# Tuning a minibinder against a UspA domain-containing protein

The target is a UspA domain-containing protein, a member of the universal stress protein family; the sequence shown may cover just one domain.

Target sequence: MKKILVPVDFSKPSEYAARMAAKIANKTQATVYLIHFIELPSGVMDIGVSSRFSIPESMLYLRKTKDKMIAFQQTFFSEKIAVEYFIKIGHPFEGIKKYVQKINADLIIMGSKGHSKFDDILIGSNTEKIVRSSKTPVIIVKRNPKKFKLKNVVFASNFKKENKEVFSKFLNFANAFNSKIHLLQINTPSKFESTANSKHKIKNFIKEHHLLKFSINIYNDSSVEKGILNFSREKKADLIALSTHGRSGISHLFAGSIAKNLSKKALKPMFTVKV

The binding site is a hydrophobic surface formed by a helix, a strand and a loop, bordered by positively charged side chains. The binder is a helical protein of 94 residues.

Starting binder sequence: GRRERRRRIRRVARLLREISEDPEQMLETLQEIKAEIRALKKDLRAETDPKERELIEDDIDEAKDLFFNWVLNNDAALKATGAEQKLIIKILLL

Co-folded model of the target and the binder:
Amino acid sequence: MKKILVPVDFSKPSEYAARMAAKIANKTQATVYLIHFIELPSGVMDIGVSSRFSIPESMLYLRKTKDKMIAFQQTFFSEKIAVEYFIKIGHPFEGIKKYVQKINADLIIMGSKGHSKFDDILIGSNTEKIVRSSKTPVIIVKRNPKKFKLKNVVFASNFKKENKEVFSKFLNFANAFNSKIHLLQINTPSKFESTANSKHKIKNFIKEHHLLKFSINIYNDSSVEKGILNFSREKKADLIALSTHGRSGISHLFAGSIAKNLSKKALKPMFTVKV
Amino acid sequence: GRRERRRRIRRVARLLREISEDPEQMLETLQEIKAEIRALKKDLRAETDPKERELIEDDIDEAKDLFFNWVLNNDAALKATGAEQKLIIKILLL
Repeated sequence: MKKILVPVDFSKPSEYAARMAAKIANKTQATVYLIHFIELPSGVMDIGVSSRFSIPESMLYLRKTKDKMIAFQQTFFSEKIAVEYFIKIGHPFEGIKKYVQKINADLIIMGSKGHSKFDDILIGSNTEKIVRSSKTPVIIVKRNPKKFKLKNVVFASNFKKENKEVFSKFLNFANAFNSKIHLLQINTPSKFESTANSKHKIKNFIKEHHLLKFSINIYNDSSVEKGILNFSREKKADLIALSTHGRSGISHLFAGSIAKNLSKKALKPMFTVKV
Repeated sequence: GRRERRRRIRRVARLLREISEDPEQMLETLQEIKAEIRALKKDLRAETDPKERELIEDDIDEAKDLFFNWVLNNDAALKATGAEQKLIIKILLL
């Protein structure tokens, strides 16, 4: 763990992401890269005053944004943590994808959308788009990580071979915190597998790794999403790790009514990687 | 090629170090910077190989980062008015 990218939009969720990044960097000595995207409309003064910003206001806005980023860095990161910040012109989703590759980031930490009155979703969350597409691990932070611990972490998977690289990335993260790893497969009525076969598959999946603190768990539930949440609450998980295939299932966990119905206070950071 | 694109980036860096607060001289230097970035973008439009396009995109980003950092860090950019200010915004939107 050497390079952590933290997108900043100065919202409370991005503050929570920064707090998590500071705690991780403090443990791992990673460098934190803060990045903010400014969306300047093209043709902003070509036709007069119909734009949101005049040219003089655009220049002042750029300088104010720099001041806000400096203050953000000073507020959330001690001088002991290596931090660099960047302000870019452009759209956040495309810019985050590009910058992850440019700096060779090992981890992205993003805030989830809050519960604002207009949670909208009209344009989709940049967080959701990153989660669906990122082969770099993403941690999504929903709550203030005031007492951040990674004692118990859940890795939920079907444990097929295409998830081995995802597991390796997760393991590199979890080992930095000496976590107990709860390997979890959810069985549902439509996708039954015997406990013996599931345990064999999971044991083969992890055999090339020397896991010191782990458990193997087969959990039955009506859906994969519900099973992950129920098991994670039962084990008092500090973090839930998943792979994604660009499916809507994981975004359902963050924005969906199931997380709201089960427990708002029990929502934990999510660690995701696209296969 | 790549050697020419690297030379353009170095030229942008030099132009930014030498940029004057005099309005006419600033405009001239800003036009030269705009031309260098546009030349890099022309190379990108002509390139079809995904690997080469990525290298050209990196070069464009480097030149744009140099300019944007000058805008953020230099009071001359903030004090600019009129045509200079308009051109600064145009370059940022490239």

All structures and binding effects here are computed, not measured. Each mutant is compared with the template, meaning the best design up to that point.

## 1. E54M and F68Y

Is the E54M/F68Y mutant worth synthesizing if the goal is tighter binding?

Result: No, it is predicted to bind worse. Binder Phe68, in helix 3, rests against target Leu62, Ile87, Lys88 and Ile89, while binder Glu54 has no stable contact. The mutant cannot be placed reliably on the target. A tyrosine hydroxyl may suit this largely nonpolar patch poorly, but either change could be responsible.

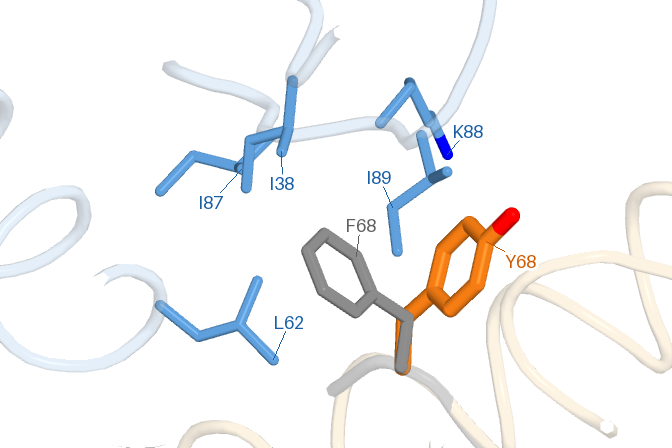
F68Y near target Leu62, Ile87, Lys88 and Ile89, with the old side chain gray, the new one orange and target residues blue. In every panel, a dashed line is a polar contact in that particular model; the discussion ignores those that don't recur across predictions.

## 2. F68L

Does F68L make this a better binder?

Result: Yes, by prediction it does. Binder Leu68 keeps contact with target Lys88 and Ile89, though in this model it no longer reaches Leu62 or Ile87. A smaller aliphatic side chain may sit against the strand more comfortably than a rigid ring. F68L enters the template.

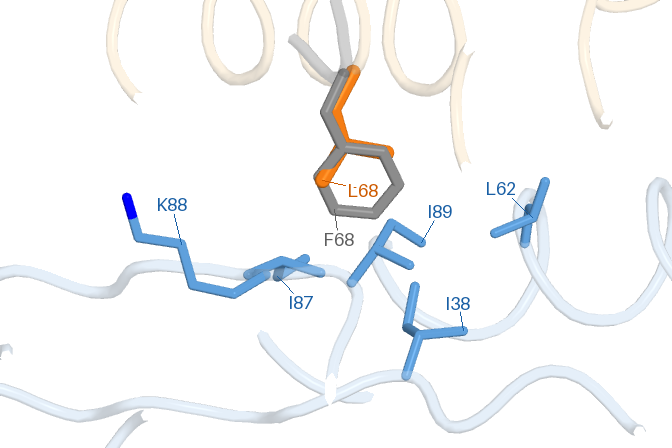
F68L beside target Leu62, Ile87, Lys88 and Ile89.

## 3. I89F and L93R

Up, down or flat: how do I89F and L93R together affect predicted binding?

Result: Up. Both sit in binder helix 5. Where Ile89 touches target Ile55 and Met59, the larger Phe89 also reaches Gly48, Ser58 and Leu62. Binder Arg93 retains leucine's contact with target Leu40, lies against Ile47, and hydrogen-bonds to the backbone of Pro41, Ile47 and Gly48. Fuller packing and a polar grip on the loop could each help, and this mutant does not separate them. Both changes are carried forward.

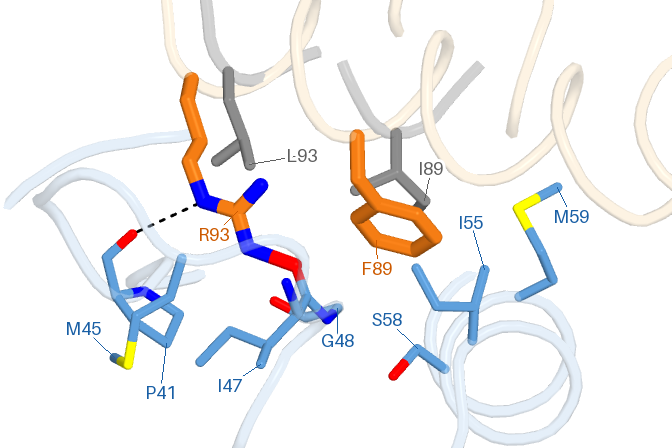
I89F and L93R among target Pro41, Ile47, Gly48, Ile55, Ser58 and Met59.

## 4. R93I

What is the expected binding outcome of R93I?

Result: Binding is expected to diminish. Binder Ile93 still meets target Leu40, but its side chain cannot donate hydrogen bonds, and those to the backbone of Pro41, Ile47 and Gly48 disappear. This suggests that arginine's hold on the loop matters in its own right. The template keeps Arg93.

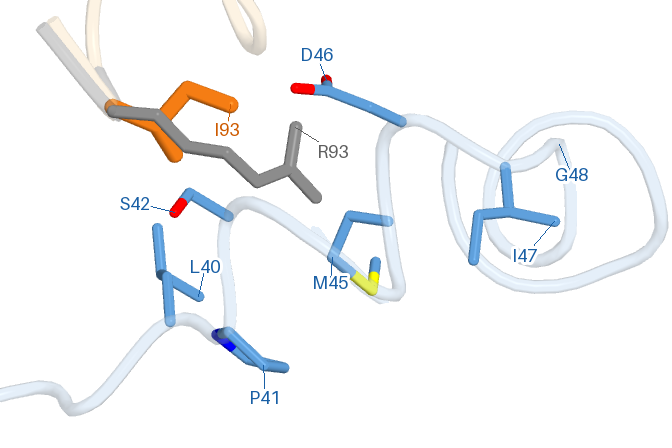
R93I beside target Leu40, Pro41, Ile47 and Gly48.

## 5. N74S

Would N74S hurt how this binder sticks to the target?

Result: No, the prediction is for no real effect. In the template, loop residue Asn74 has no lasting target contact. Ser74 makes a backbone hydrogen bond with target Arg63, while binder Phe89 loses target Gly48 and binder Arg93 loses target Ile47. These differences may offset one another. The change is not kept.

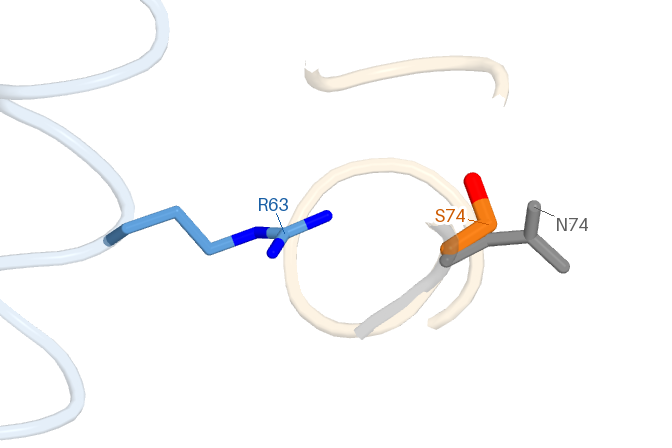
N74S near target Arg63.

## 6. L72S

If tighter binding is the aim, is the L72S mutant worth making?

Result: No, it is predicted to bind far worse. Leu72, in binder helix 3, nestles against target Leu62 and Ile87. Ser72 offers only a backbone hydrogen bond with target Arg63. Salt bridges appear elsewhere, but they apparently cannot replace a hydrophobic side chain spanning the target's helix and strand.

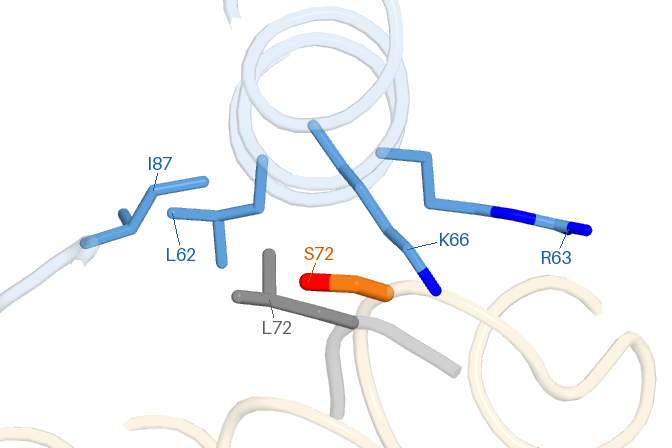
L72S with target Leu62, Arg63, Lys66 and Ile87.

## 7. K86P

Does K86P make this a better binder?

Result: No, a worse one, as modelled. Binder Lys86 only grazes target Ile55, and Pro86 makes no consistent contact. Proline lacks the backbone NH that a helix uses, so it may distort helix 5. In keeping with that, binder Gln85, Phe89 and Arg93 all lose contacts along the same helix.

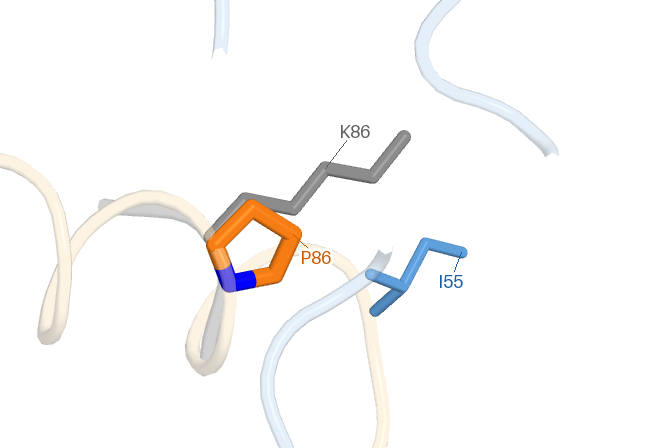
K86P near target Ile55.

## 8. N73E and K90Y

Up, down or flat: where does predicted binding go with N73E and K90Y?

Result: Down. At the end of binder helix 3, Glu73 replaces asparagine's hydrogen bond and packing against target Lys66 with a salt bridge. In helix 5, Lys90 brushes target Asp46, whereas Tyr90 finds no steady partner. Losing a positive charge near that aspartate may be costly, but neither change is isolated.

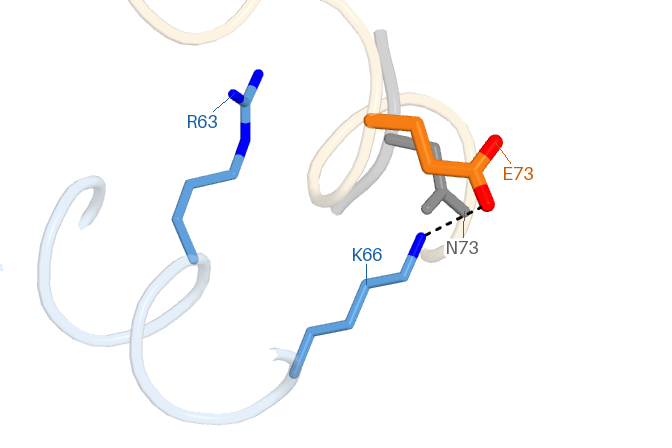
N73E beside target Arg63 and Lys66.

## 9. D65S and V71Y

What binding outcome is expected from D65S with V71Y?

Result: Greatly diminished binding is predicted. Both lie in binder helix 3. Ser65 gives up aspartate's salt bridge with target Lys88 and scarcely reaches it. Binder Val71 touches target Met59, and Tyr71 adds Leu62, but the binder shifts and its Asp61 loses a salt bridge with target Lys98. Lost charge pairing, added bulk or both could explain the drop.

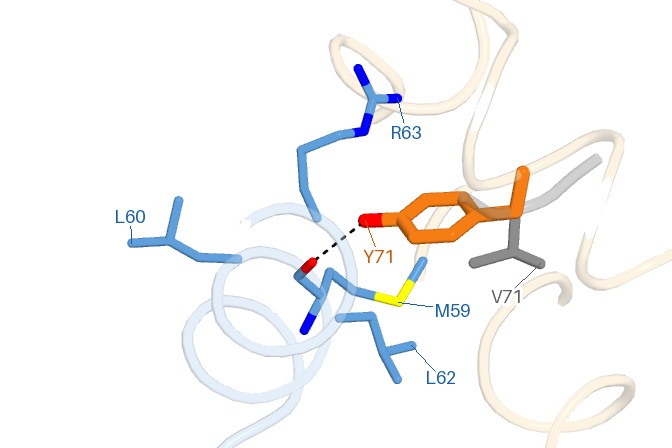
V71Y against target Met59, Leu60, Leu62 and Arg63.

## 10. T81D

Would T81D hurt how this binder sticks to the target?

Result: No, it is actually predicted to help. Neither threonine nor aspartate at this binder loop position contacts the target steadily, so direct contacts do not explain the gain. Nearby, binder Asp75 gains a salt bridge with target Arg63, and binder Leu78 meets target Met59, hinting at better placement of helix 4. T81D joins the template.

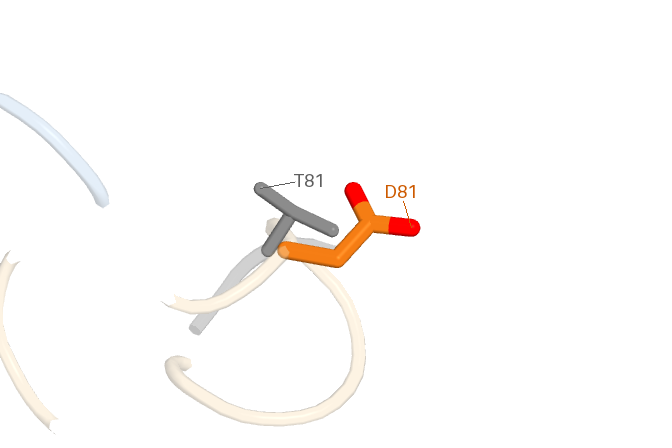
T81D, with no target residue close enough to be drawn.

## 11. Q85L

Is the Q85L mutant worth synthesizing for tighter binding?

Result: No, its computed binding is much worse. Gln85, in binder helix 5, lies against target Met59, and Leu85 extends to Ile55 and Pro56 as well. However, binder Asp75, Leu78 and Lys86 lose their respective contacts with target Arg63, Met59 and Asp46. The extra local packing may come at the expense of the wider fit.

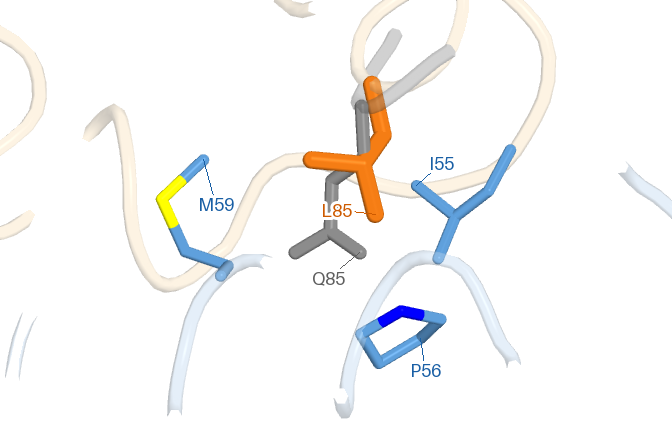
Q85L with target Ile55, Pro56 and Met59.

## 12. L78F and Q85S

Do L78F and Q85S together make this a better binder?

Result: No, the prediction is a far worse one. In binder helix 4, Leu78 covers target Met59 and Leu60, while Phe78 lies against Leu60 and Arg63. Binder Ser85 touches target Ile55 instead of Met59. Both positions thus leave the methionine, a plausible cause that cannot be pinned on either change alone.

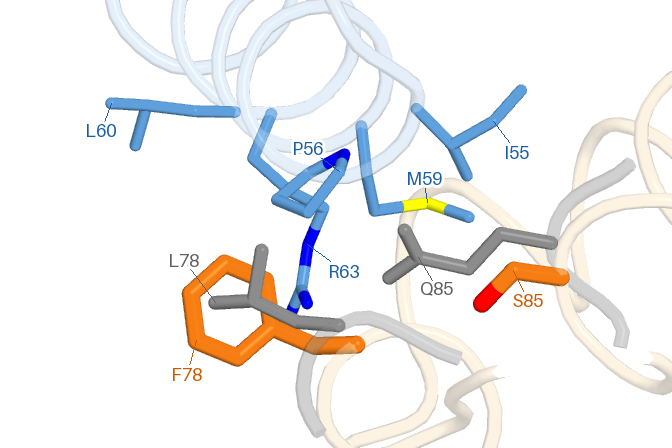
L78F and Q85S near target Ile55, Met59, Leu60 and Arg63.

## 13. V71K

Up, down or flat: how does V71K affect predicted binding?

Result: Down, sharply. Val71, in binder helix 3, only skims target Met59 and Leu62. The mutant yields no trustworthy bound arrangement, so its contacts are unknown. A long, charged lysine is probably hard to accommodate beside these nonpolar residues.

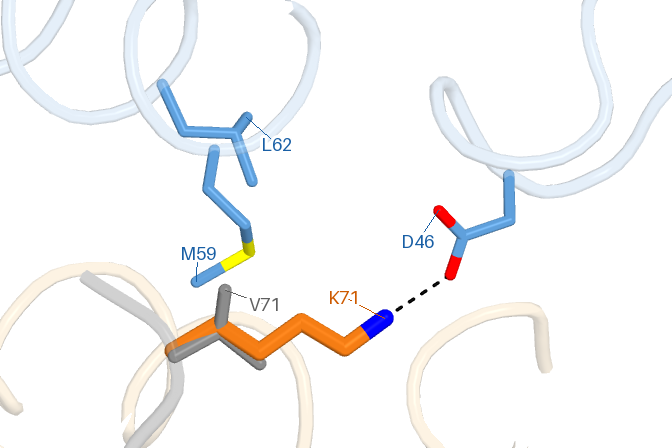
V71K near target Asp46, Met59 and Leu62.

## 14. K86Y

What is the expected binding outcome of K86Y?

Result: Much weaker binding is expected. In this template, Lys86 of helix 5 lies against target Asp46 and Ile55, and Tyr86 holds neither. The salt bridge from binder Lys90 to target Asp46 also goes. A flexible, positive side chain seems to suit this acidic spot better than a neutral ring.

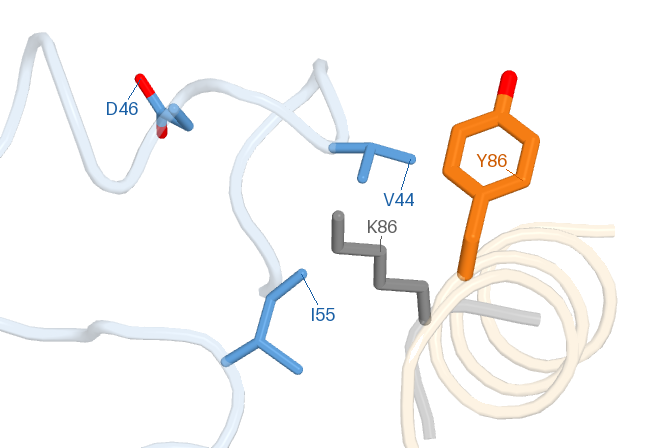
K86Y beside target Val44, Asp46 and Ile55.

## The best design

The final template carries F68L, T81D, I89F and L93R. It is predicted to bind far better than the starting design, and its interface is modelled with confidence.

Final binder sequence: GRRERRRRIRRVARLLREISEDPEQMLETLQEIKAEIRALKKDLRAETDPKERELIEDDIDEAKDLFLNWVLNNDAALKADGAEQKLIFKILRL

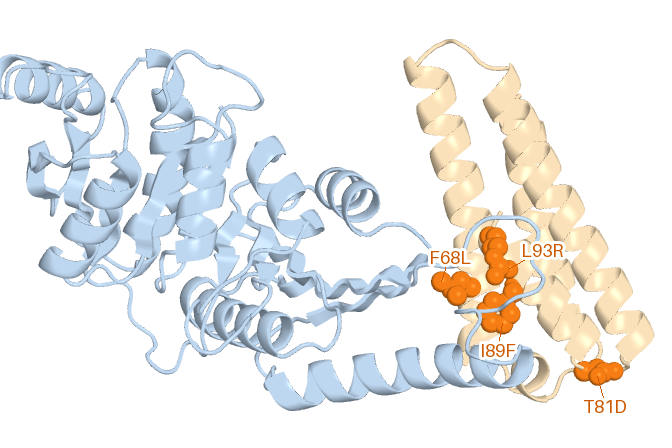
The whole final complex, with the target pale blue, the binder pale orange and side chains that differ from the start as orange spheres.

## What this target wants from a binder

The predictions favor a hydrophobic center: binder Leu68 on the target strand, Leu72 against target Leu62 and Ile87, and binder Leu78, Ile88 and Phe89 around target Met59. At binder position 85, glutamine fares better than leucine.

Around that center, they favor complementary polar groups. Binder Arg93 grips the target loop's backbone, binder Lys86 and Lys90 face target Asp46, and binder Asn73 hydrogen-bonds to target Lys66. Binder Asp61, Asp65 and Asp75 pair with target Lys98, Lys88 and Arg63, respectively, while binder Asp81 appears to help indirectly.

In the binder, the predictions argue against serine at 72, lysine at 71, proline or tyrosine at 86, and isoleucine at 93. They favor preserving the fit of the whole interface over adding contacts at any one position.